# Minibinder variants against an Edwardsiella DUF1045 protein

The target is a DUF1045 domain-containing protein from Edwardsiella.

Target sequence: MRRGLSACALMCLLAGTAWGAAPGKSYDVFIIPSAGVNTLITQTSEQLAECGLTSLARQGFMPHVTLYLADYGPDALPRLQREVAALSRQWQPFPLQLTHLTQTRGDWLMIAVQNSPSLQRLSDSLVQRLSPYRDKSAAMPAWVNAYPEKKAAFAQYGSPNVFTHFDPHITLLAQSDHAALSQFMQRYGQHFSAQRVEAIGLGISETDSNGQSRTVLARYDFSAPAAQAAAKP

Starting binder sequence: NIIDAYEEFQDKVAKYVKKVSPSIEDDDLFLIFRSVEAIIEEDDVELAKEIVEENDVDLPKEVIDEIFEKAEKLREEVLSQ

Folding the sequences together gives this model.
């Protein structure tokens, strides 16, 4: 006996509407690293592949350092572009120090970027410029519940990783197989060589649920006059 | 140097705004900071007004006007060096 379309069909229709699939847009504002980072990411991706892991970069996702990732309403992009472009005109390129590989408790793989006064100040500046425009109704990611201080940051600024909680990194893998990732870390983790690259600009992308994107919606290279840049560390 | 002068002025603005509106939310304070920066760093008073008006910043207009006037004066003083 076939069931009618009443509750199941209605729930499928509601779940299939754009309303359930597009609650708002996630935009990441991120540092574009200099091309020197690509050699390291290519080498690390080859090592991951030997352990059965396909890196985000091999899947076509762009390497980046997130500065501020939040949810916004549908009309936010032009405002984000205006604010990010204006900020990029106040900065010169500055060093990024890539220090080590980190496997998180959630089985993500990251290259740790050493925080610095410049990097912290740039992140803080973006939070101040952009967080007033965030979607204040955005759902908090479930993992944040384990960290009371990050819950407060999310409620106040739309991101759990801002100000004192800013922890810059380049993501190589989203959640992956624990055993394979642990094997990779055992084999290669201690052989990572610290590397200096440059922060050369700011990008804006719409991201998936893992904070990743294959395309840059807008790019603004740092273009501050040399005299202004020399006045700041 | 305009960067140092701006940072000192921003600190004074924060103290003044919190004295006038002790319960001001960070969103509104940040929008005032962005408006002041538009005036001082970008010479764009119209953008500063747009930011405050579009977002209904919870601060009396006369206080906002005073802050903007002082920001314009600071820019003029720094650039006359």
């Amino acid at each position: 006996m076939r069931r009618g379309l009443s509750a199941c069909a209605l729930m499928c229709l509601l779940a299939g509407t754009a309303w359930g699939a597009a609650p708002g847009k996630s935009y990441d504002v991120f540092i574009i690293p200099s091309a020197g980072v690509n050699t390291l990411i290519t080498q690390t991706s080859e090592q991951l592949a030997e352990c059965g892991l396909t890196s985000l970069a091999r899947q076509g996702f762009m390497p980046h350092v997130t500065l501020y990732l939040a949810d916004y309403g549908p009309d936010a992009l032009p405002r984000l572009q205006r604010e990010v472009a204006a900020l990029s005109r106040q900065w010169q390129p500055f060093p990024l120090q890539l220090t080590h590989l980190t496997q998180t408790r959630g089985d993500w793989l990251m290259i740790a970027v050493q925080n610095s006064p410049s990097l912290q100040r740039l992140s803080d500046s973006l939070v101040q410029r952009l967080s007033p425009y965030r979607d204040k109704s955005a759902a908090m990611p479930a993992w944040v519940n384990a960290y009371p201080e990050k819950k407060a940051a999310f409620a106040q600024y739309g991101s759990p990783n801002v100000f004192t909680h800013f922890d810059p990194h380049i993501t190589l893998l989203a959640q992956s197989d624990h055993a394979a990732l642990s094997q990779f870390m055992q084999r290669y983790g201690q052989h990572f060589s610290a590397q200096r690259v440059e922060a050369i600009g700011l990008g804006i992308s719409e991201t998936d649920s893992n904070g990743q994107s294959r395309t840059v919606l807008a790019r603004y290279d740092f273009s501050a006059p040399a005299a202004q840049a020399a006045a700041k560390p | 140097n305009i960067i140092d002068a701006y940072e000192e002025f921003q600190d004074k603005v924060a103290k003044y705004v919190k004295k006038v509106s002790p319960s001001i939310e960070d969103d509104d304070l940040f929008l005032i900071f962005r408006s002041v920066e538009a005036i001082i760093e970008e010479d764009d008073v119209e953008l500063a007004k747009e930011i405050v008006e579009e977002n209904d910043v919870d601060l009396p207009k006369e206080v906002i006007d005073e802050i903007f006037e002082k920001a314009e004066k600071l820019r003029e003083e720094v650039l006359s060096q």

All structures and binding effects described here are computed predictions, and nothing has been measured.

Candidate 1. Changing the binder's aspartate 26 to isoleucine, in helix 2, gives a far better predicted binder. The starting design cannot be placed reliably on the target, whereas Ile26 now rests against target Gln156. A nonpolar side chain may suit this spot because it is easier to shield from water than a carboxylate. This candidate becomes the baseline, the design on which further swaps are made and judged.

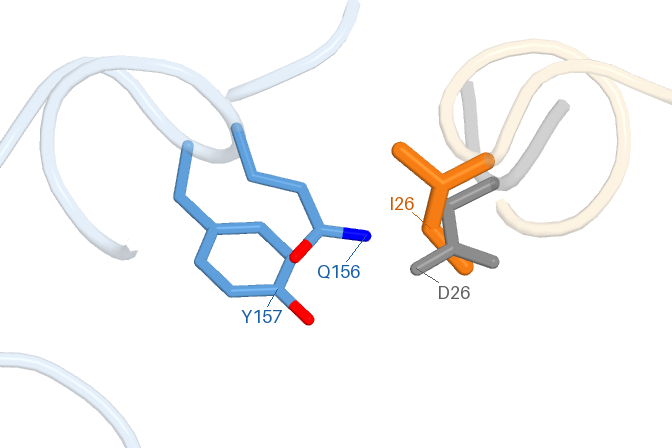
Aspartate 26 to isoleucine near target Gln156 and Tyr157, with the old side chain gray, the new one orange and target residues blue. Only one of the repeated predictions is pictured each time, with dashes for its possible hydrogen bonds; the description keeps to bonds found in a majority of the models.

Candidate 2. With phenylalanine 30 to leucine and phenylalanine 33 to methionine, both in helix 2, the design ranks higher. Phe30 lies against target Gln128, Tyr157 and Phe163, while Leu30 meets Gln128 and Pro132. Met33 gives up a glancing contact with Gln128. Elsewhere, binder Leu47 gains packing against target Arg82, and binder Glu54 meets Arg79 and forms a salt bridge with Arg82. These gains may offset the lost aromatic contacts, but neither swap can be credited alone. Both enter the baseline.

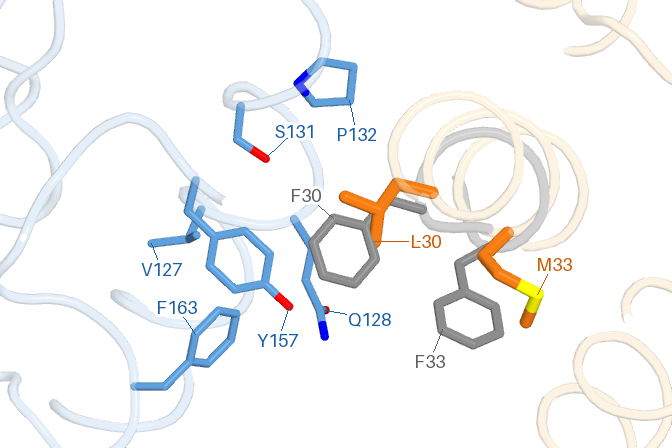
Phenylalanine 30 to leucine and phenylalanine 33 to methionine, with target Gln128, Pro132, Tyr157 and Phe163.

Candidate 3. Aspartate 27 to arginine and glutamate 54 to methionine together have a strongly negative predicted effect. In the baseline, Asp27 on helix 2 forms salt bridges with target Arg134 and Lys136, and Glu54 on helix 3 pairs with target Arg82. The candidate has no dependable binding position, plausibly because both acids are gone and Arg27 would face positive charges. Neither swap is kept.

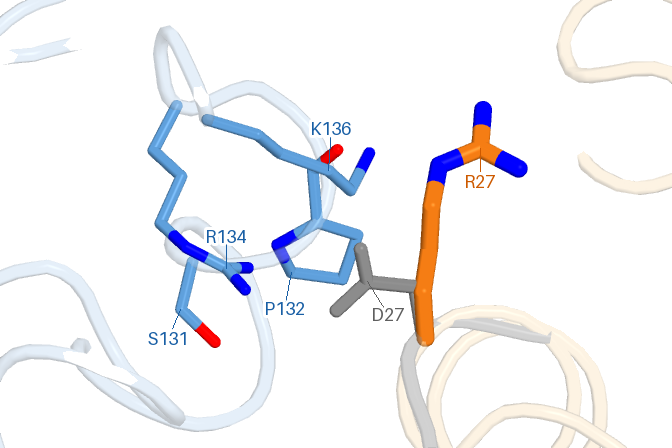
Aspartate 27 to arginine, overlaid on the baseline pose beside target Arg134 and Lys136.

Candidate 4. Swapping aspartate 27 to serine and asparagine 55 to aspartate decreases predicted affinity. Ser27 still touches target Pro132 but loses the salt bridges to Arg134 and Lys136. On helix 3, Asp55 turns a faint contact with target Arg79 into a salt bridge, while binder Glu54 loses its hydrogen bond to target Tyr133. The new charge pair apparently cannot repay the losses, and the baseline stands.

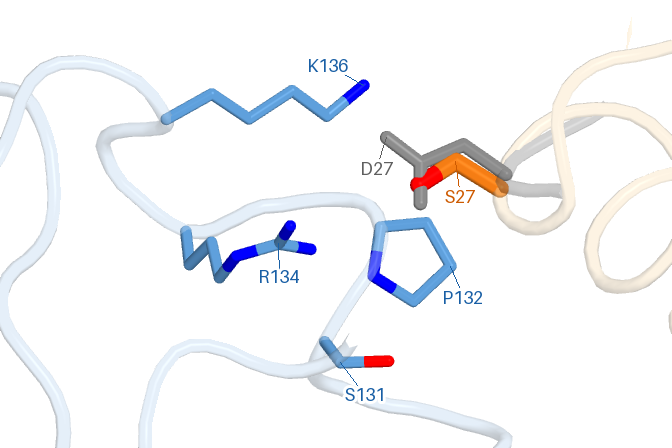
Aspartate 27 to serine, with target Pro132, Arg134 and Lys136.

Candidate 5. The combination of aspartate 27 to methionine, arginine 34 to glutamine and glutamate 42 to lysine ranks far lower. These helix 2 swaps remove the charges that pair Asp27 with target Arg134 and Lys136, and Arg34 with target Glu83. Binder Glu42 only grazes the target, though a lysine there might repel target Arg129. No reliable complex is predicted, so the causes remain uncertain, and the swaps are dropped.

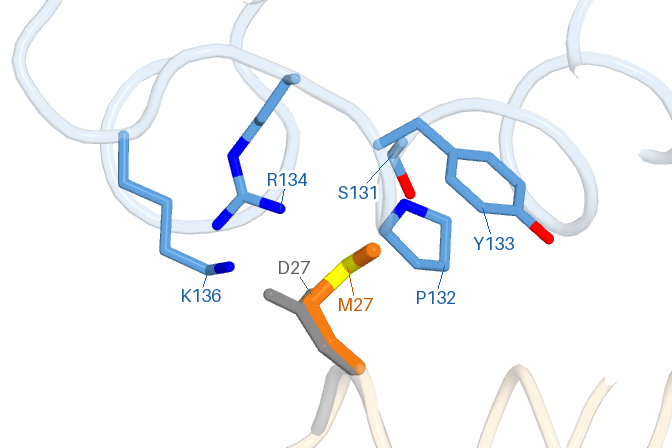
Aspartate 27 to methionine, overlaid on the baseline pose near target Pro132, Arg134 and Lys136.

Candidate 6. Isoleucine 3 to tyrosine, serine 21 to glutamine and leucine 30 to phenylalanine make a much poorer predicted binder. On helix 1, Tyr3 reaches target Lys232 and Pro233, where Ile3 has no lasting contact. Loop position 21 engages the target in neither form, and Phe30 adds packing against target Tyr157. However, binder Glu54 loses its hold on target Arg79, Arg82 and Tyr133. That loss may contribute, but the contacts do not single out a responsible swap. The baseline is unchanged.

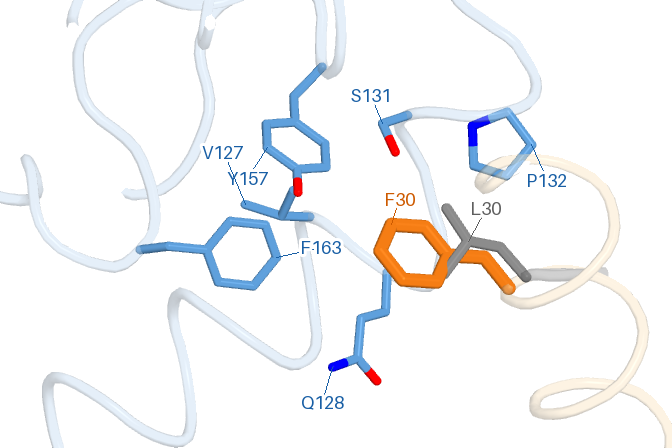
Leucine 30 to phenylalanine, with target Gln128, Pro132 and Tyr157.

Candidate 7. With glutamate 7 to leucine, leucine 30 to phenylalanine and glutamate 41 to valine, predicted affinity increases. Phe30 keeps leucine's contacts with target Gln128 and Pro132 and extends to the rings of Tyr157 and Phe163. On helix 2, Val41 settles against target Gln90, which Glu41 only brushes, while position 7 on helix 1 has no steady partner before or after.

Binder Asn1 and Glu37 also gain hydrogen bonds to the target's Ala227 backbone and Gln90, respectively, and binder Ile3 meets Ala230. The contacts of binder Leu47 and Glu54 with target Arg82 lapse. Better packing is a plausible explanation, though no swap is isolated. All three pass into the baseline.

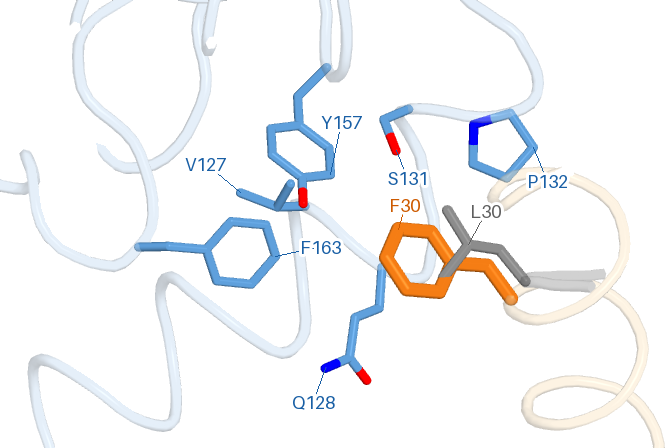
Leucine 30 to phenylalanine among target Gln128, Pro132, Tyr157 and Phe163.

Candidate 8. Changing isoleucine 51 to tyrosine leaves predicted affinity about the same. Ile51, on helix 3, skims target Tyr133, whereas Tyr51 lies against target Glu83 and hydrogen bonds to it. The new bond may do little more than replace bonds to water, so an extra contact need not be a gain. The baseline retains isoleucine.

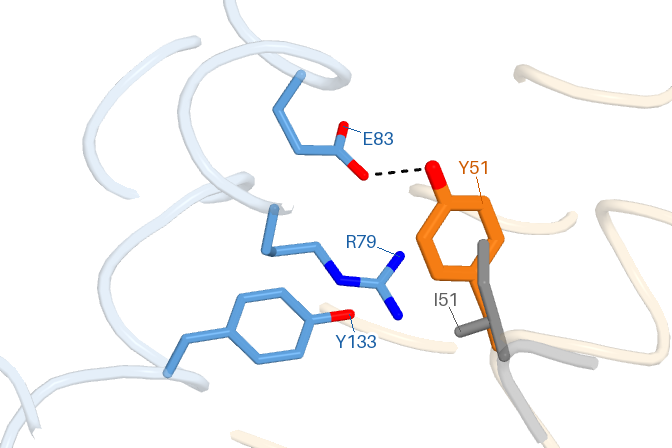
Isoleucine 51 to tyrosine, with target Arg79, Glu83 and Tyr133.

Candidate 9. The single swap of phenylalanine 30 to valine ranks far lower. Val30 still meets target Gln128 and Pro132 but falls short of Tyr157 and Phe163. Binder Leu31 and Arg34 lose packing against target Tyr133 and Glu83, respectively, and binder Asn1 loses its hydrogen bond. New polar contacts from binder Glu42 and Glu54 do not compensate. Valine is probably too short for this site, and its branching near the backbone is less suited to a helix. Phe30 stays.

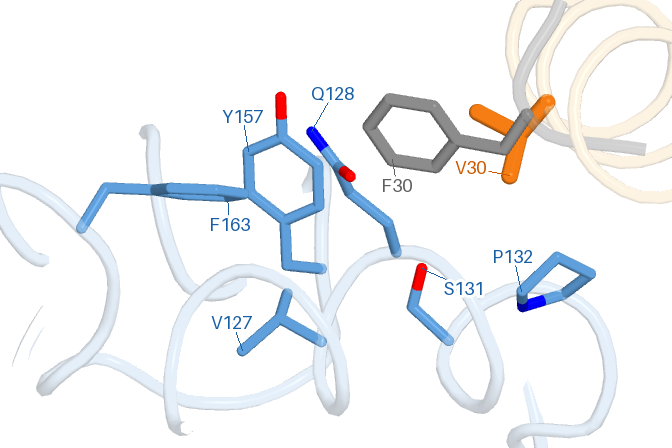
Phenylalanine 30 to valine, with target Gln128, Pro132, Tyr157 and Phe163.

Candidate 10. For aspartate 27 to tyrosine, phenylalanine 30 to leucine and arginine 34 to phenylalanine, the predicted effect is strongly negative. The binder no longer takes up a trustworthy position. Uncharged rings cannot replace the salt bridges of Asp27 and Arg34, which seems a likelier cause than Leu30, a residue tolerated in candidate 2. None of the swaps is carried forward.

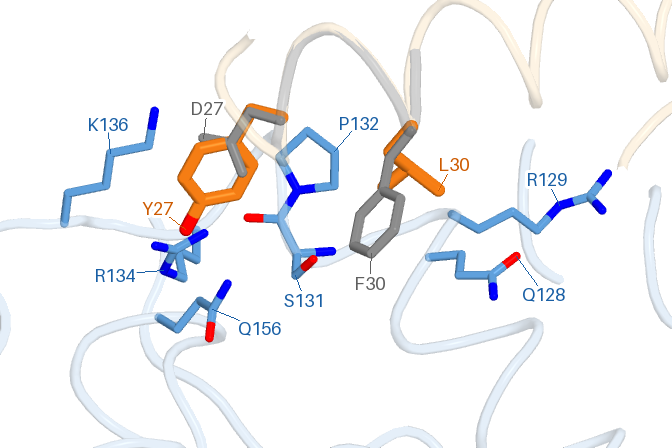
Aspartate 27 to tyrosine and phenylalanine 30 to leucine, overlaid on the baseline pose with target Gln128, Pro132, Arg134 and Lys136.

Candidate 11. Asparagine 1 to serine, isoleucine 3 to methionine and phenylalanine 30 to leucine yield a poorer predicted binder. Ser1 loses the hydrogen bond to the backbone of target Ala227. Ile3 nestles against target Gln90 and the Gln228 to Ala230 stretch, whereas Met3 makes only light contacts. Leu30 gives up target Tyr157 and Phe163. Any of these losses could matter, even with binder Leu47 regaining target Arg82. The baseline holds.

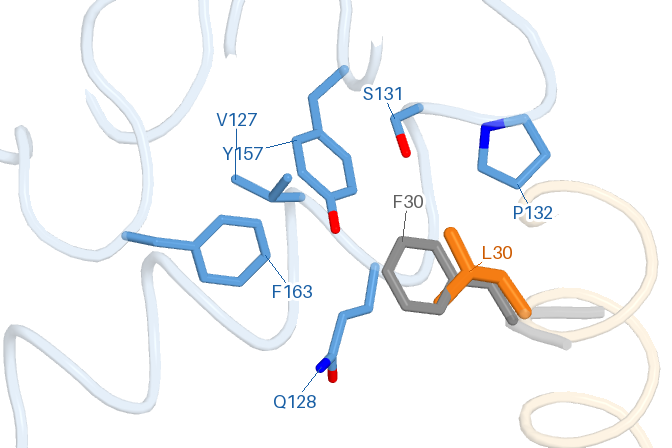
Phenylalanine 30 to leucine beside target Gln128, Pro132, Tyr157 and Phe163.

Candidate 12. With methionine 33 to valine, the design ranks about level with the baseline. Either side chain only grazes target Gln128, which suggests that this helix 2 position lies at the rim of the interface and contributes little. Met33 is retained.

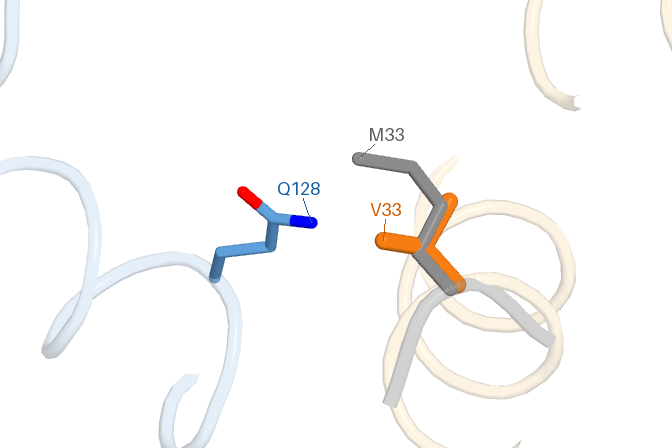
Methionine 33 to valine beside target Gln128.

Candidate 13. Swapping isoleucine 3 to glutamate, phenylalanine 30 to aspartate and arginine 34 to glycine sharply decreases predicted affinity. No convincing placement emerges. Acids replace nonpolar packing residues at positions 3 and 30, and Gly34 both removes the salt bridge to target Glu83 and may loosen helix 2. Each is a plausible liability, and all are discarded.

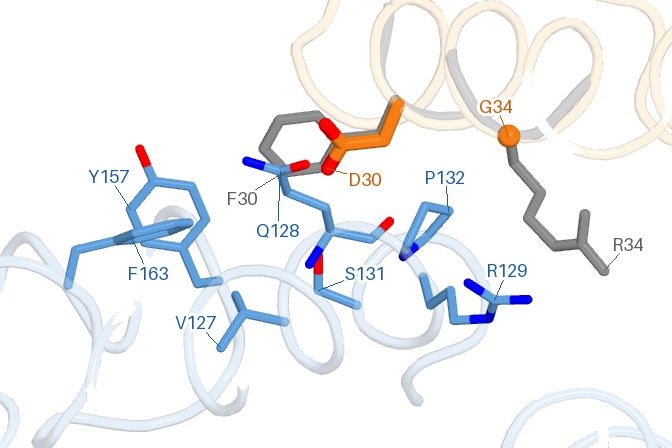
Phenylalanine 30 to aspartate and arginine 34 to glycine, overlaid on the baseline pose with target Gln128, Arg129, Tyr157 and Phe163.

Candidate 14. Glutamate 37 to glutamine, paired with isoleucine 51 to tyrosine, ranks lower. In the baseline, Glu37 on helix 2 hydrogen bonds to target Gln90 and forms a salt bridge with Arg129. The candidate sits differently, with Gln37 meeting target Asp124, Phe163 and Thr164, and Tyr51 brushing Thr164. Because Tyr51 alone makes little difference in candidate 8, the lost charge at position 37 is the likelier cause. Neither swap is adopted.

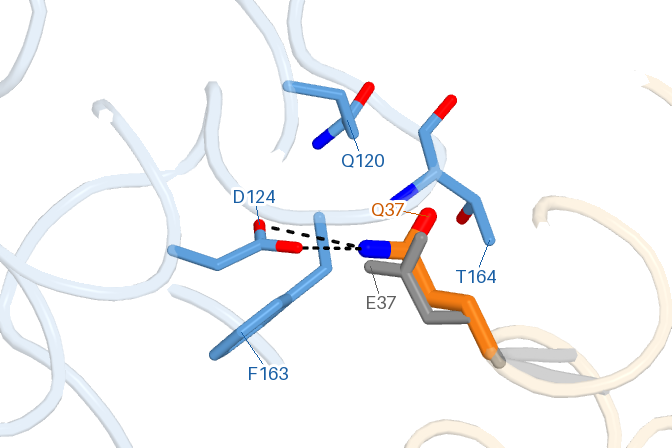
Glutamate 37 to glutamine, with the baseline binder overlaid on the new pose near target Asp124, Phe163 and Thr164.

Candidate 15. Aspartate 27 to tryptophan, leucine 31 to threonine and arginine 34 to aspartate produce a far poorer predicted binder. Its position on the target is unresolved. Trp27 cannot form aspartate's salt bridges, Thr31 offers less nonpolar surface where Leu31 covers target Pro132 and Tyr133, and Asp34 would face the like charge of target Glu83. These changes probably disrupt the binding face of helix 2, and none is kept.

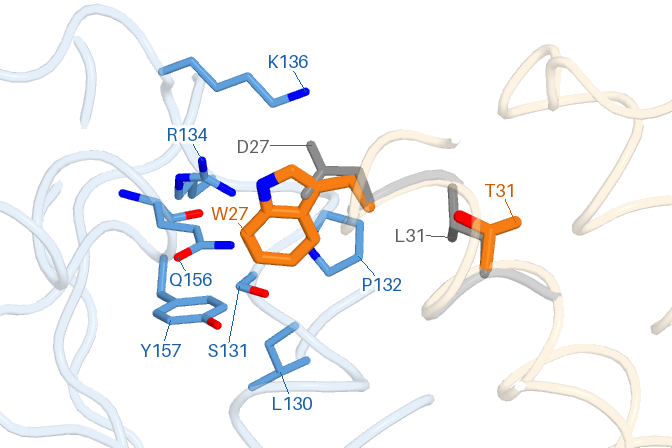
Aspartate 27 to tryptophan and leucine 31 to threonine, overlaid on the baseline pose with target Pro132, Arg134 and Lys136.

The best design overall is candidate 7, which ranks far higher than the start and has a confidently predicted interface. It carries glutamate 7 to leucine, aspartate 26 to isoleucine, phenylalanine 33 to methionine and glutamate 41 to valine, with the original Phe30 restored.

Final binder sequence: NIIDAYLEFQDKVAKYVKKVSPSIEIDDLFLIMRSVEAIIVEDDVELAKEIVEENDVDLPKEVIDEIFEKAEKLREEVLSQ

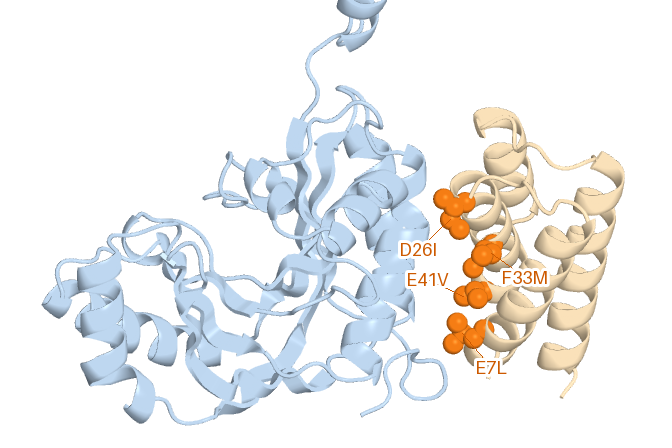
The whole final complex, with the target pale blue, the binder pale orange and side chains that differ from the start as orange spheres.

Against this target, the predictions favor a binder whose helix 2 combines nonpolar packing with matched charges. Single swaps give the clearest evidence: isoleucine is strongly preferred to aspartate at position 26, and phenylalanine to valine at 30. Phe30 spans target Gln128, Pro132, Tyr157 and Phe163, although leucine is workable there and their order depends on the accompanying swaps. Binder Leu31 and Val41 extend the nonpolar face.

The favored charges, inferred from combined swaps, are an acid at 27 for target Arg134 and Lys136, arginine at 34 for target Glu83, and an acid at 37 for target Arg129. Around this core, binder Asn1, Ile3 and Asp4 hold the target's C-terminal stretch through a hydrogen bond, packing and a salt bridge, while binder Glu54 pairs with target Arg79. Positions 33 and 51 tolerate the single swaps tried without benefit. The predictions argue against a short or charged side chain at 30, and against removing or reversing the charges at 27, 34 and 37.